Side-chain swaps in a minibinder against a bacterial SCP2 protein

The target is a bacterial SCP2 sterol-binding domain-containing protein.

Target sequence: MSTIYSDAWYEDMKLLINGSTEFRRLAPTERMVMTLEVIGDDTSPYVPSGSAVHYLVVLDHGEVTEYRRLAEKHDGKGLGFRFTAPATVWETIAAGQIDPITSGLRGQIKIRGDMRFLMQNADAVKILVDLYGRQVTTEWPLGKPPYAGAR

Starting binder sequence: SEYRDMEFTDFFYEMAKLALEDPAAARAELAEVAGGNAGTVNRLMRHFSELNEAEIRRRHLGE

This is the structural model for those sequences.
Amino acid sequence: MSTIYSDAWYEDMKLLINGSTEFRRLAPTERMVMTLEVIGDDTSPYVPSGSAVHYLVVLDHGEVTEYRRLAEKHDGKGLGFRFTAPATVWETIAAGQIDPITSGLRGQIKIRGDMRFLMQNADAVKILVDLYGRQVTTEWPLGKPPYAGAR
Amino acid sequence: SEYRDMEFTDFFYEMAKLALEDPAAARAELAEVAGGNAGTVNRLMRHFSELNEAEIRRRHLGE
């Protein structure tokens, strides 16, 4: 069990993806580069408003080969996809409280990139989002969403 | 037809608008984009059938 957003937590995620036989079977063989952009908000106790965290994820032949924090925002050129959401949205998904597919359809997670590649590989993407939202074991030292439990 | 660099919600609602006008044309366009992934085409067409025109316009305008 690893603290949300920690290096160990992302390493756990990488191991889950690389251990998934189903993902490896369905994943594209092409090298795929993505960024995950976590935008601080007024609700998250982990990523405050005015800050952001950006991660690079590289997949090759169904295996995560890089999963690391970026020092700066990537300009987006040459990427397969860019996933952007408020920290609270990412955290609510990680807590298993909303479906990531529904979040994308509703625009809670902004997905920018090649829609042909996305549609052609949607089954593999679904496995990734299910691993993120349901399989990773997360420690929540500052509380788990919903954050306004006494509201 | 390009679809190479866009927001998913823009893509989704463009296809939903087409589906309101001509469901068969929307299915054909989705099938071309999805490269034969019939499961994804069927899933999206089902979502479109659950939307109404006002909702599609609202989402397309980013509201």
């Amino acid at each position: 069990m690893s603290t949300i957003y920690s290096d160990a937590w992302y390493e756990d995620m990488k191991l889950l993806i690389n251990g998934s036989t189903e993902f490896r079977r369905l994943a594209p063989t092409e090298r795929m580069v993505m960024t995950l952009e976590v935008i601080g908000d007024d609700t998250s106790p982990y990523v405050p408003s005015g800050s952001a965290v950006h991660y690079l994820v590289v997949l090759d032949h169904g295996e995560v080969t890089e999963y690391r924090r970026l020092a700066e925002k990537h300009d987006g050129k040459g990427l397969g996809f860019r996933f952007t959401a408020p920290a609270t949205v990412w955290e609510t998904i990680a807590a298993g409280q909303i479906d990531p597919i529904t979040s994308g359809l509703r625009g809670q997670i902004k997905i920018r990139g090649d829609m042909r590649f996305l549609m052609q590989n949607a089954d593999a993407v679904k496995i990734l989002v299910d691993l993120y939202g349901r399989q990773v074991t997360t420690e929540w030292p500052l509380g788990k969403p919903p954050y306004a439990g006494a509201r | 037809s390009e679809y190479r660099d866009m927001e998913f919600t823009d893509f989704f609602y463009e296809m939903a608008k087409l589906a309101l006008e001509d469901p068969a044309a929307a299915r054909a366009e989705l099938a071309e984009v999805a490269g034969g992934n019939a499961g994804t085409v069927n899933r999206l067409m089902r979502h479109f059938s659950e939307l109404n025109e006002a909702e599609i316009r609202r989402r397309h305008l980013g509201e």

All structures and effects on binding described here are a prediction model's estimates, presumably reasonable but not measured.

Trial 1 makes the swap F8->Y in the binder's first helix, and predicted binding is essentially unchanged. Either ring packs against the target's G104, L105, I111, M115 and M119, and the backbone hydrogen bond to I111 persists. This mostly nonpolar patch appears to have room for an extra hydroxyl without rewarding it. The starting binder remains the best design so far.

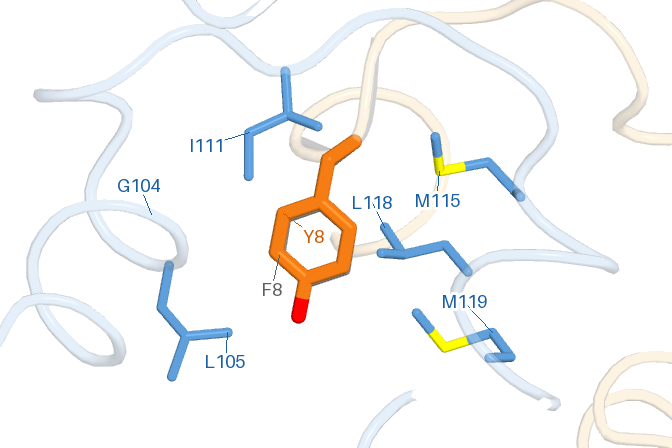
F8->Y beside target G104, L105, I111, M115, L118 and M119, with the old side chain in gray, the new one in orange and target residues in blue. Here and below, any dashes link polar atoms that lie close in one sampled model; some don't hold up in repeat predictions, and the text doesn't count them.

Trial 2 tries R4->K + E7->K in the binder's N-terminal loop, and computed binding drops sharply. Binder R4 has a salt bridge to target D114, and binder E7 has one to target R112, whereas the variant cannot be placed reliably on the target. Lysine keeps the charge at position 4 but reverses it at position 7, so repulsion from R112 is a plausible cause, though neither swap is tested alone. Both are dropped.

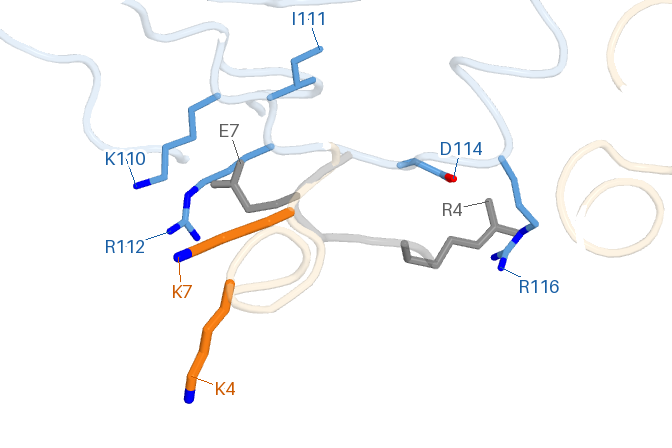
R4->K + E7->K with target K110, I111, R112, D114 and R116.

Trial 3, D5->F + M6->L in the same loop, is expected to reduce affinity greatly. Before the swaps, binder D5 pairs with target R112, while binder M6 lies against target M115 and hydrogen bonds, backbone to backbone, with target G113. Afterward, the model finds no convincing arrangement. Removing the acid or trading a flexible methionine for a branched leucine could each unsettle the loop, and neither swap is kept.

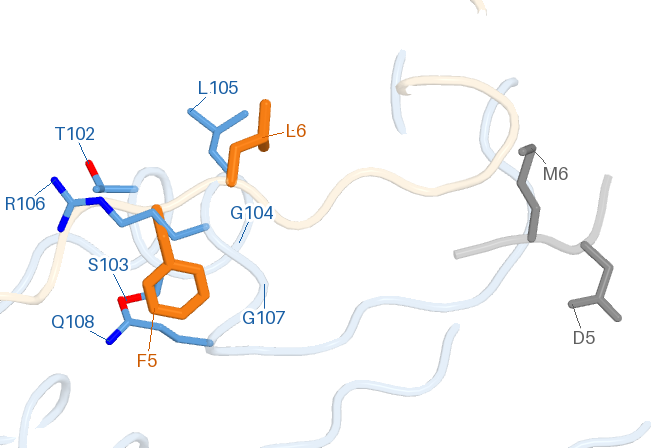
D5->F + M6->L, with the variant overlaid on the earlier design's pose and target residues T102 through Q108 drawn.

In trial 4, Y13->D in the first helix strongly reduces predicted binding. Binder Y13 only grazes target L105, and the aspartate has no lasting contact, so the interface hardly explains a loss this large. The ring may support the binder's own fold, and aspartate is generally a poor helix former. Y13 stays.

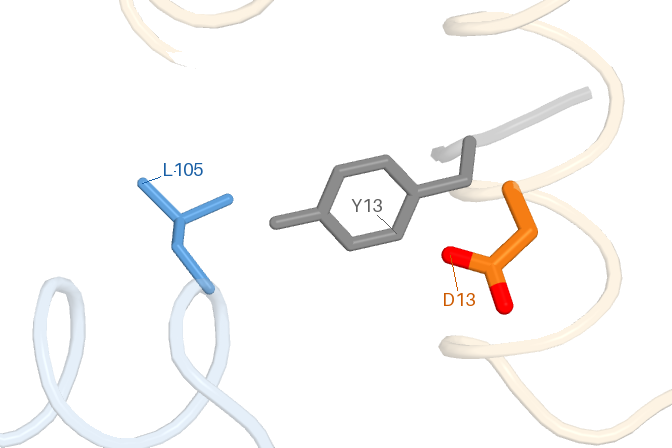
Y13->D with target L105.

Trial 5 introduces H47->E in the binder's third helix, and computed binding goes up. The histidine rests against target L105. Glutamate preserves that contact and adds a salt bridge to the neighboring R106. It probably suits this spot because its carbon stem can lie beside a leucine while its charged tip reaches an arginine. This variant becomes the best design so far.

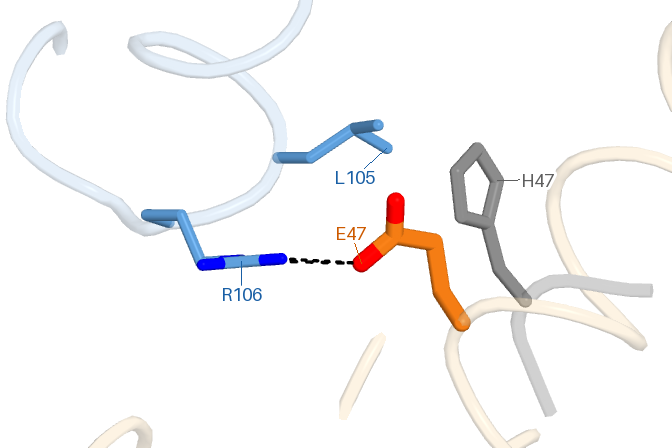
H47->E with target L105 and R106.

Trial 6 combines E7->D + F8->Y, and predicted binding is reduced. The shorter acid still pairs with target R112 and now touches target K110, while the ring gains target L118 and loses G104. Farther away, binder E47 gives up its contacts with target L105 and R106. The loss may therefore reflect a shift in how the whole binder sits, and the pair is set aside.

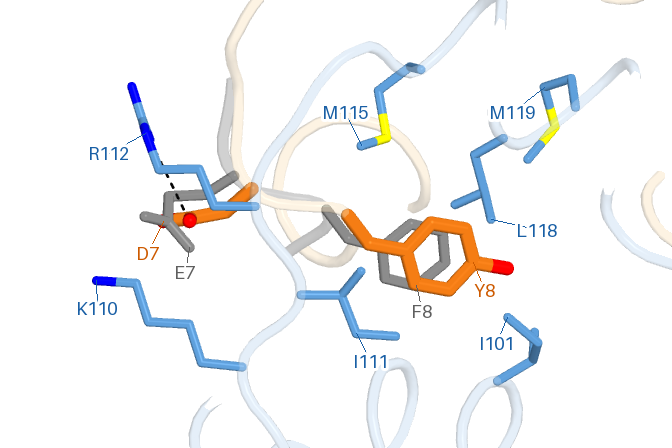
E7->D + F8->Y with target I101, K110, I111, R112, M115, L118 and M119.

With E7->D + S49->K in trial 7, computed binding falls steeply. Binder E7 normally engages target R112, whereas S49, in the binder's third helix, has no stable contact with the target. The variant's placement is too uncertain to show new contacts, and this trial alone cannot separate the swaps. Neither is carried forward.

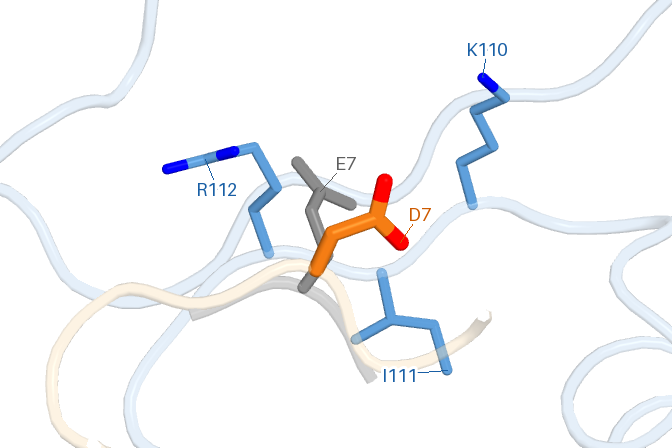
E7->D with target K110, I111 and R112.

Trial 8 makes E2->K + M6->E + F8->H + R43->M, which is expected to reduce affinity severely. In the best design so far, the backbone of binder E2 bonds to target R116, binder M6 and F8 both touch target M115, and binder R43 leans on target L105. No dependable complex emerges for the variant. Polar side chains at positions 6 and 8 seem ill suited to the nonpolar surface, although any of the swaps could contribute. All are discarded.

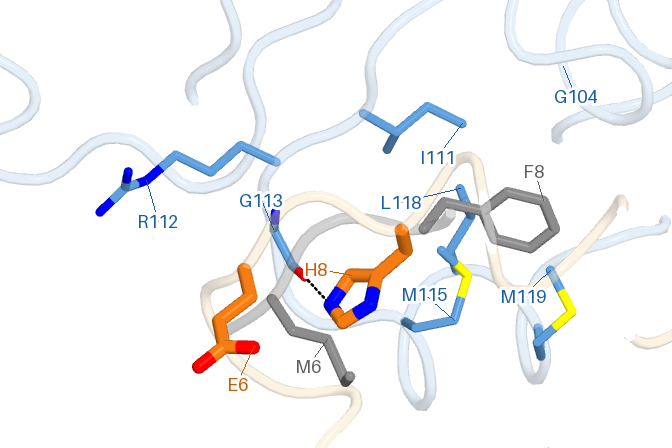
M6->E + F8->H with target G104, I111, R112, G113, M115, L118 and M119.

Trial 9 tests E7->D alone, and predicted binding is greatly reduced. Glutamate packs against target R112 and forms a salt bridge with it, while aspartate, one carbon shorter, turns to target K110 instead. Binder E2 also loses its backbone hydrogen bond to target R116. In this design, keeping the charge is apparently not enough to hold the loop in position. The swap is rejected, and it could by itself account for the loss in trial 7.

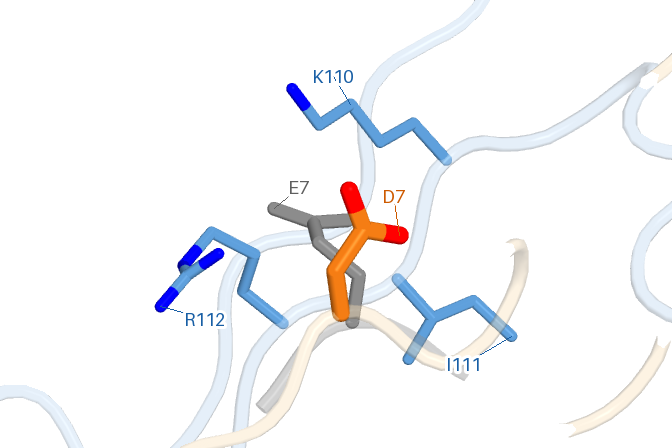
E7->D beside the target's K110, I111 and R112.

Trial 10 pairs E7->D + M45->F, and predicted binding is improved. Binder D7 now only brushes target I111, R112 and M115, and position 45, in the third helix, has no steady target contact before or after. Yet binder F8 gains packing with target I111 and L118, and binder F12 reaches target M119. Meanwhile, binder E2 and Y3 lose contacts with target R116, and binder T40 stops packing against M119.

The only difference from trial 9 is M45->F, so that swap earns the credit when D7 is present. The larger ring may adjust the binder's internal packing so that the first helix sits more snugly and depends less on position 7. Both swaps join H47->E in the best design so far.

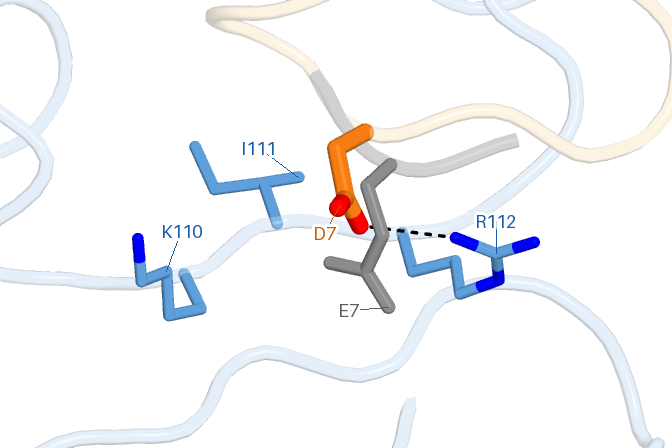
A close view of E7->D and target K110, I111 and R112.

In trial 11, H60->F near the end of the third helix sends computed binding far down. The histidine has no persistent target contact, and the phenylalanine only skims target L105 and R106. The larger changes are elsewhere: binder F8 leaves target G104 and L105 for G113 and D114, and binder M6 comes off target M115. The new ring seems to favor another seating that disrupts the central packing, so H60 stays.

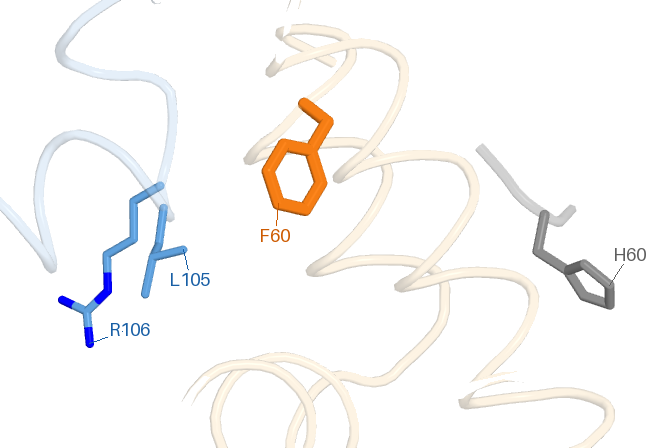
H60->F with target L105 and R106, with the old binder overlaid on the new pose.

Trial 12 brings F8->Y + M15->F + P23->E + R43->D, a set expected to enhance affinity. Binder Y8 touches the same target residues as F8 did. Positions 15, 23 and 43, in the first, second and third helices respectively, have no lasting target contact on either side of the change. In the loop, binder Y3 gains packing and a backbone hydrogen bond with target R116, and binder R4 exchanges its backbone bond to target D114 for a salt bridge.

An indirect effect on the binder's fold or charge is plausible, but no single swap can be credited. All four are carried into the best design so far.

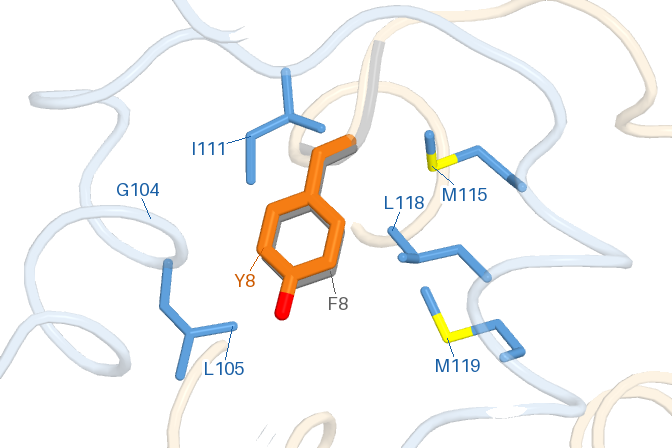
F8->Y with target G104, L105, I111, M115, L118 and M119.

Trial 13, E32->S in the second helix, leaves predicted binding about the same. Binder E32 has a salt bridge to target R116, which the small, neutral serine scarcely reaches. The loop also adjusts, with binder Y3 losing its backbone bond to R116 and binder R4 returning to a backbone bond with target D114. The E32 bridge looks dispensable, perhaps because water competes well for such charged groups. With no gain, the swap is not adopted.

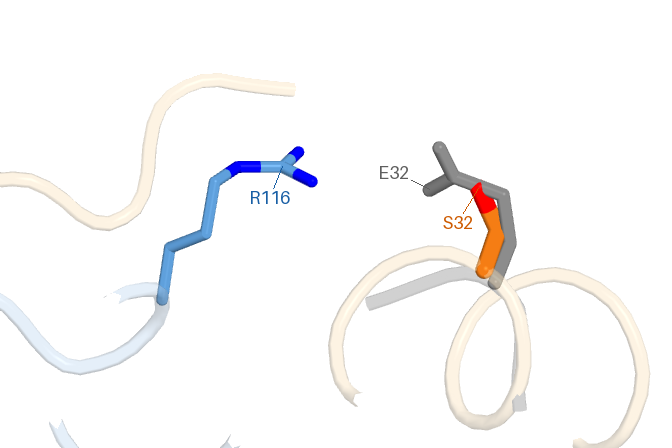
E32->S with target R116.

Trial 14 applies Y3->F + D5->H + F48->M + N52->E, and computed binding goes down by a wide margin. Binder F3 keeps the backbone bond to target M115 but loses R116, and H5 lacks the salt bridge that D5 made with target R112. Between them, binder R4 loses its hold on target D114 and R116. In the third helix, M48 still meets target L105, but E52 loses the hydrogen bond that N52 made to that residue's backbone.

Asparagine can donate a hydrogen bond to a backbone carbonyl and charged glutamate cannot, which may explain that lost contact. Either end of the interface could be behind the outcome, and none of the swaps is kept.

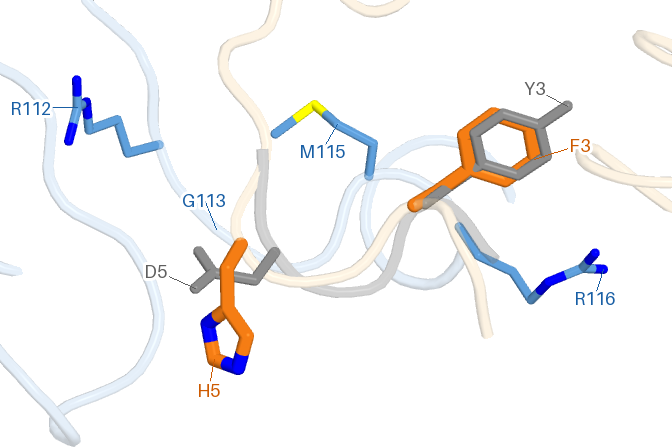
Y3->F + D5->H with target R112, G113, M115 and R116.

For D5->T + F12->D in trial 15, predicted binding is much reduced. The swaps remove an acidic partner of target R112 and a first-helix ring that covers target L105 and M119, and the model cannot settle on a placement. Burying a carboxylate against leucine and methionine is likely to be costly, though the lost salt bridge may matter too. The best design so far stands.

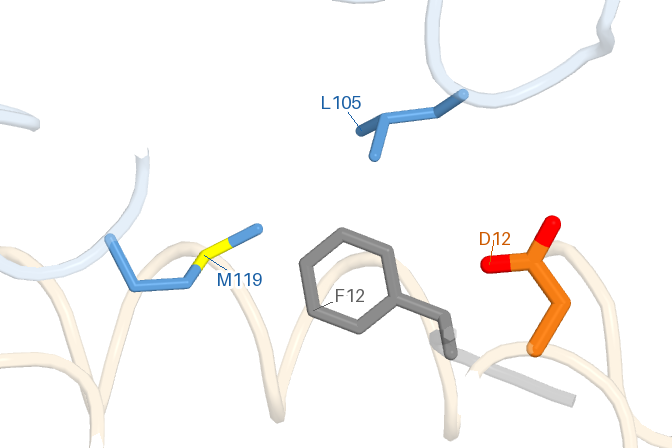
F12->D with target L105 and M119, with the variant superimposed on the earlier design's pose.

Trial 16 makes D5->Y + M6->L + F11->M + N37->T, and the expected reduction in affinity is large. Besides altering the loop residues that meet target R112, G113 and M115, it removes the ring of binder F11 from target M115 and M119. It also replaces binder N37, which sits between the second and third helices and hydrogen bonds to the backbone of target Q120 and D123. With no trustworthy structure for the variant, the loss cannot be traced to one site, and the set is dropped.

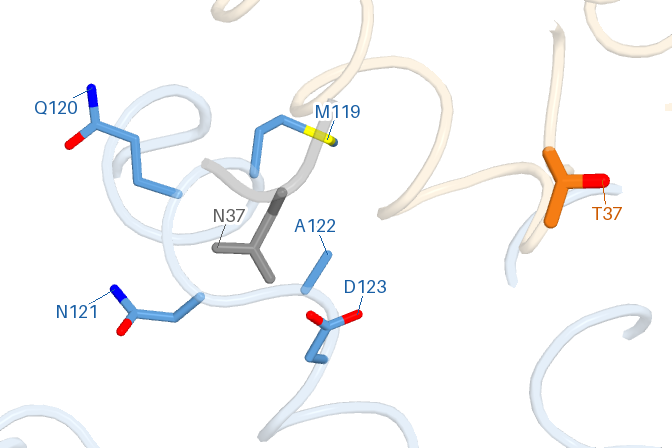
N37->T with target M119 through D123, with the variant overlaid on the earlier design's pose.

Trial 17 restores two starting residues with D7->E + Y8->F, and computed binding holds roughly level. Binder E7 packs against target K110 and hydrogen bonds to the backbone of target I111, where D7 made only glancing contact. Binder F8 retains the contacts of Y8. The length of the acid, so important in trial 9, seems to matter little in this altered binder, although it is not changed alone here. D7 and Y8 remain.

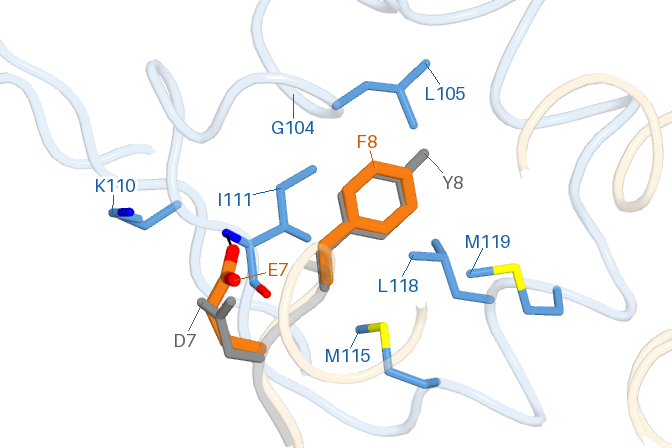
D7->E + Y8->F with target G104, L105, K110, I111, M115, L118 and M119.

In trial 18, R4->K + Y8->F + V33->I + E47->R leaves predicted binding essentially unchanged. Binder F8 and I33 preserve their predecessors' contacts. Binder E47 by now lies near the like-charged target D99 and no longer pairs with target R106. Arginine forms a salt bridge with D99, keeps the contacts with target T102 and L105, and adds I101.

On the other hand, binder K4 has only a backbone bond to target D114, binder E32 loses its bridge to target R116, and binder L51 leaves target T102. Gains and losses may cancel, and the set is not adopted.

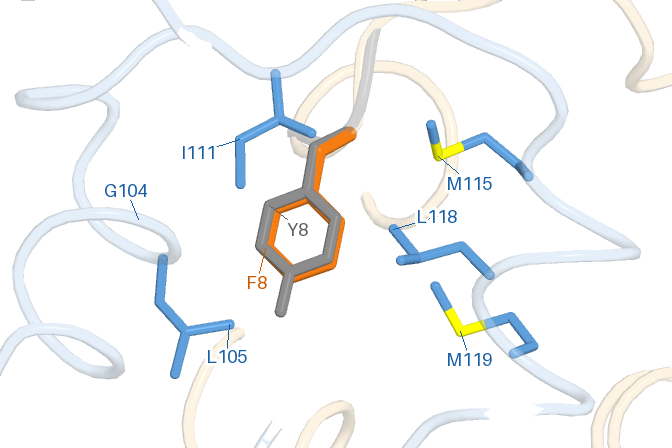
Y8->F with target G104, L105, I111, M115, L118 and M119.

Trial 19 tries M6->F + D7->W + V33->L + N52->D, and computed binding drops heavily. Beforehand, binder M6 rests on target M115, binder D7 makes only light contact, binder V33 fits against target R116 and M119, and binder N52 bonds to the backbone of target L105. The variant has no well-defined position on the target. Bulky rings may crowd the loop, and aspartate lacks asparagine's hydrogen bond donor, but these causes cannot be separated. The swaps are rejected.

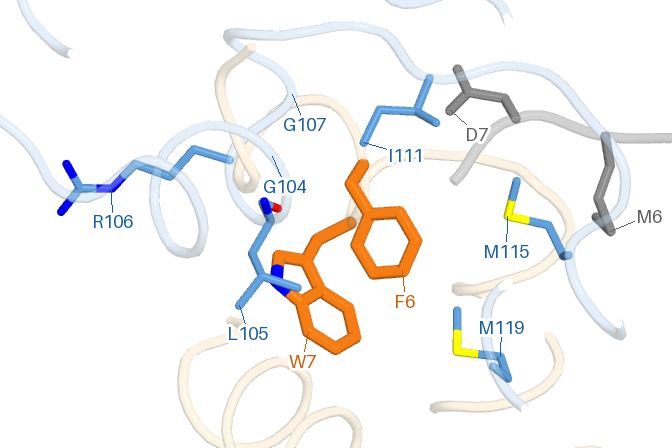
M6->F + D7->W with target G104 through G107, I111, M115 and M119, with the variant superimposed on the earlier design's pose.

The best design overall comes from trial 12 and carries E7->D + F8->Y + M15->F + P23->E + R43->D + M45->F + H47->E. Its predicted binding is greatly improved over the start, and its interface is modelled with confidence.

Final binder sequence: SEYRDMDYTDFFYEFAKLALEDEAAARAELAEVAGGNAGTVNDLFREFSELNEAEIRRRHLGE

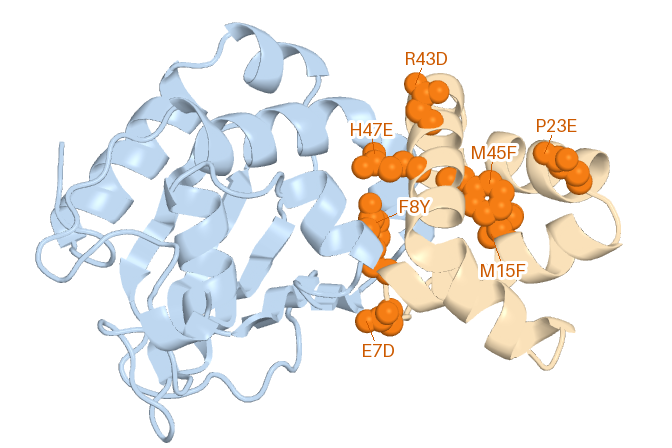
The whole final complex, with the target in pale blue, the binder in pale orange and side chains that differ from the start as orange spheres.

The predictions favor a binder that covers the target's nonpolar patch around L105, I111, M115, L118 and M119. Binder position 8 is central and accepts either phenylalanine or tyrosine. The binder's aromatic F11, F12 and F48 and aliphatic V33, V41 and L51 complete the cover. Residues outside the interface matter as well: phenylalanine at 45 is favored alongside D7, while Y13->D and H60->F each sharply reduce predicted binding.

Around that patch, the predictions favor a binder loop in which Y3 and M6 make backbone hydrogen bonds to target M115, R116 and G113, and the acidic D5 faces target R112. The amides of binder N37 and N52 also bond to the target's backbone. Every variant that changes one of these binder residues fares much worse, though always in company with other swaps. Binder position 47 suits a long, charged side chain beside target L105, with glutamate favored over histidine and arginine tolerated in combination, while position 32 can do without its salt bridge.

The changes to avoid, on these predictions, are polar or charged replacements for the binder's M6, F8 and F12, and bulky rings or charge reversals at positions 5 through 7. Even shortening the acid at position 7 calls for care, because its computed effect depends on the rest of the binder.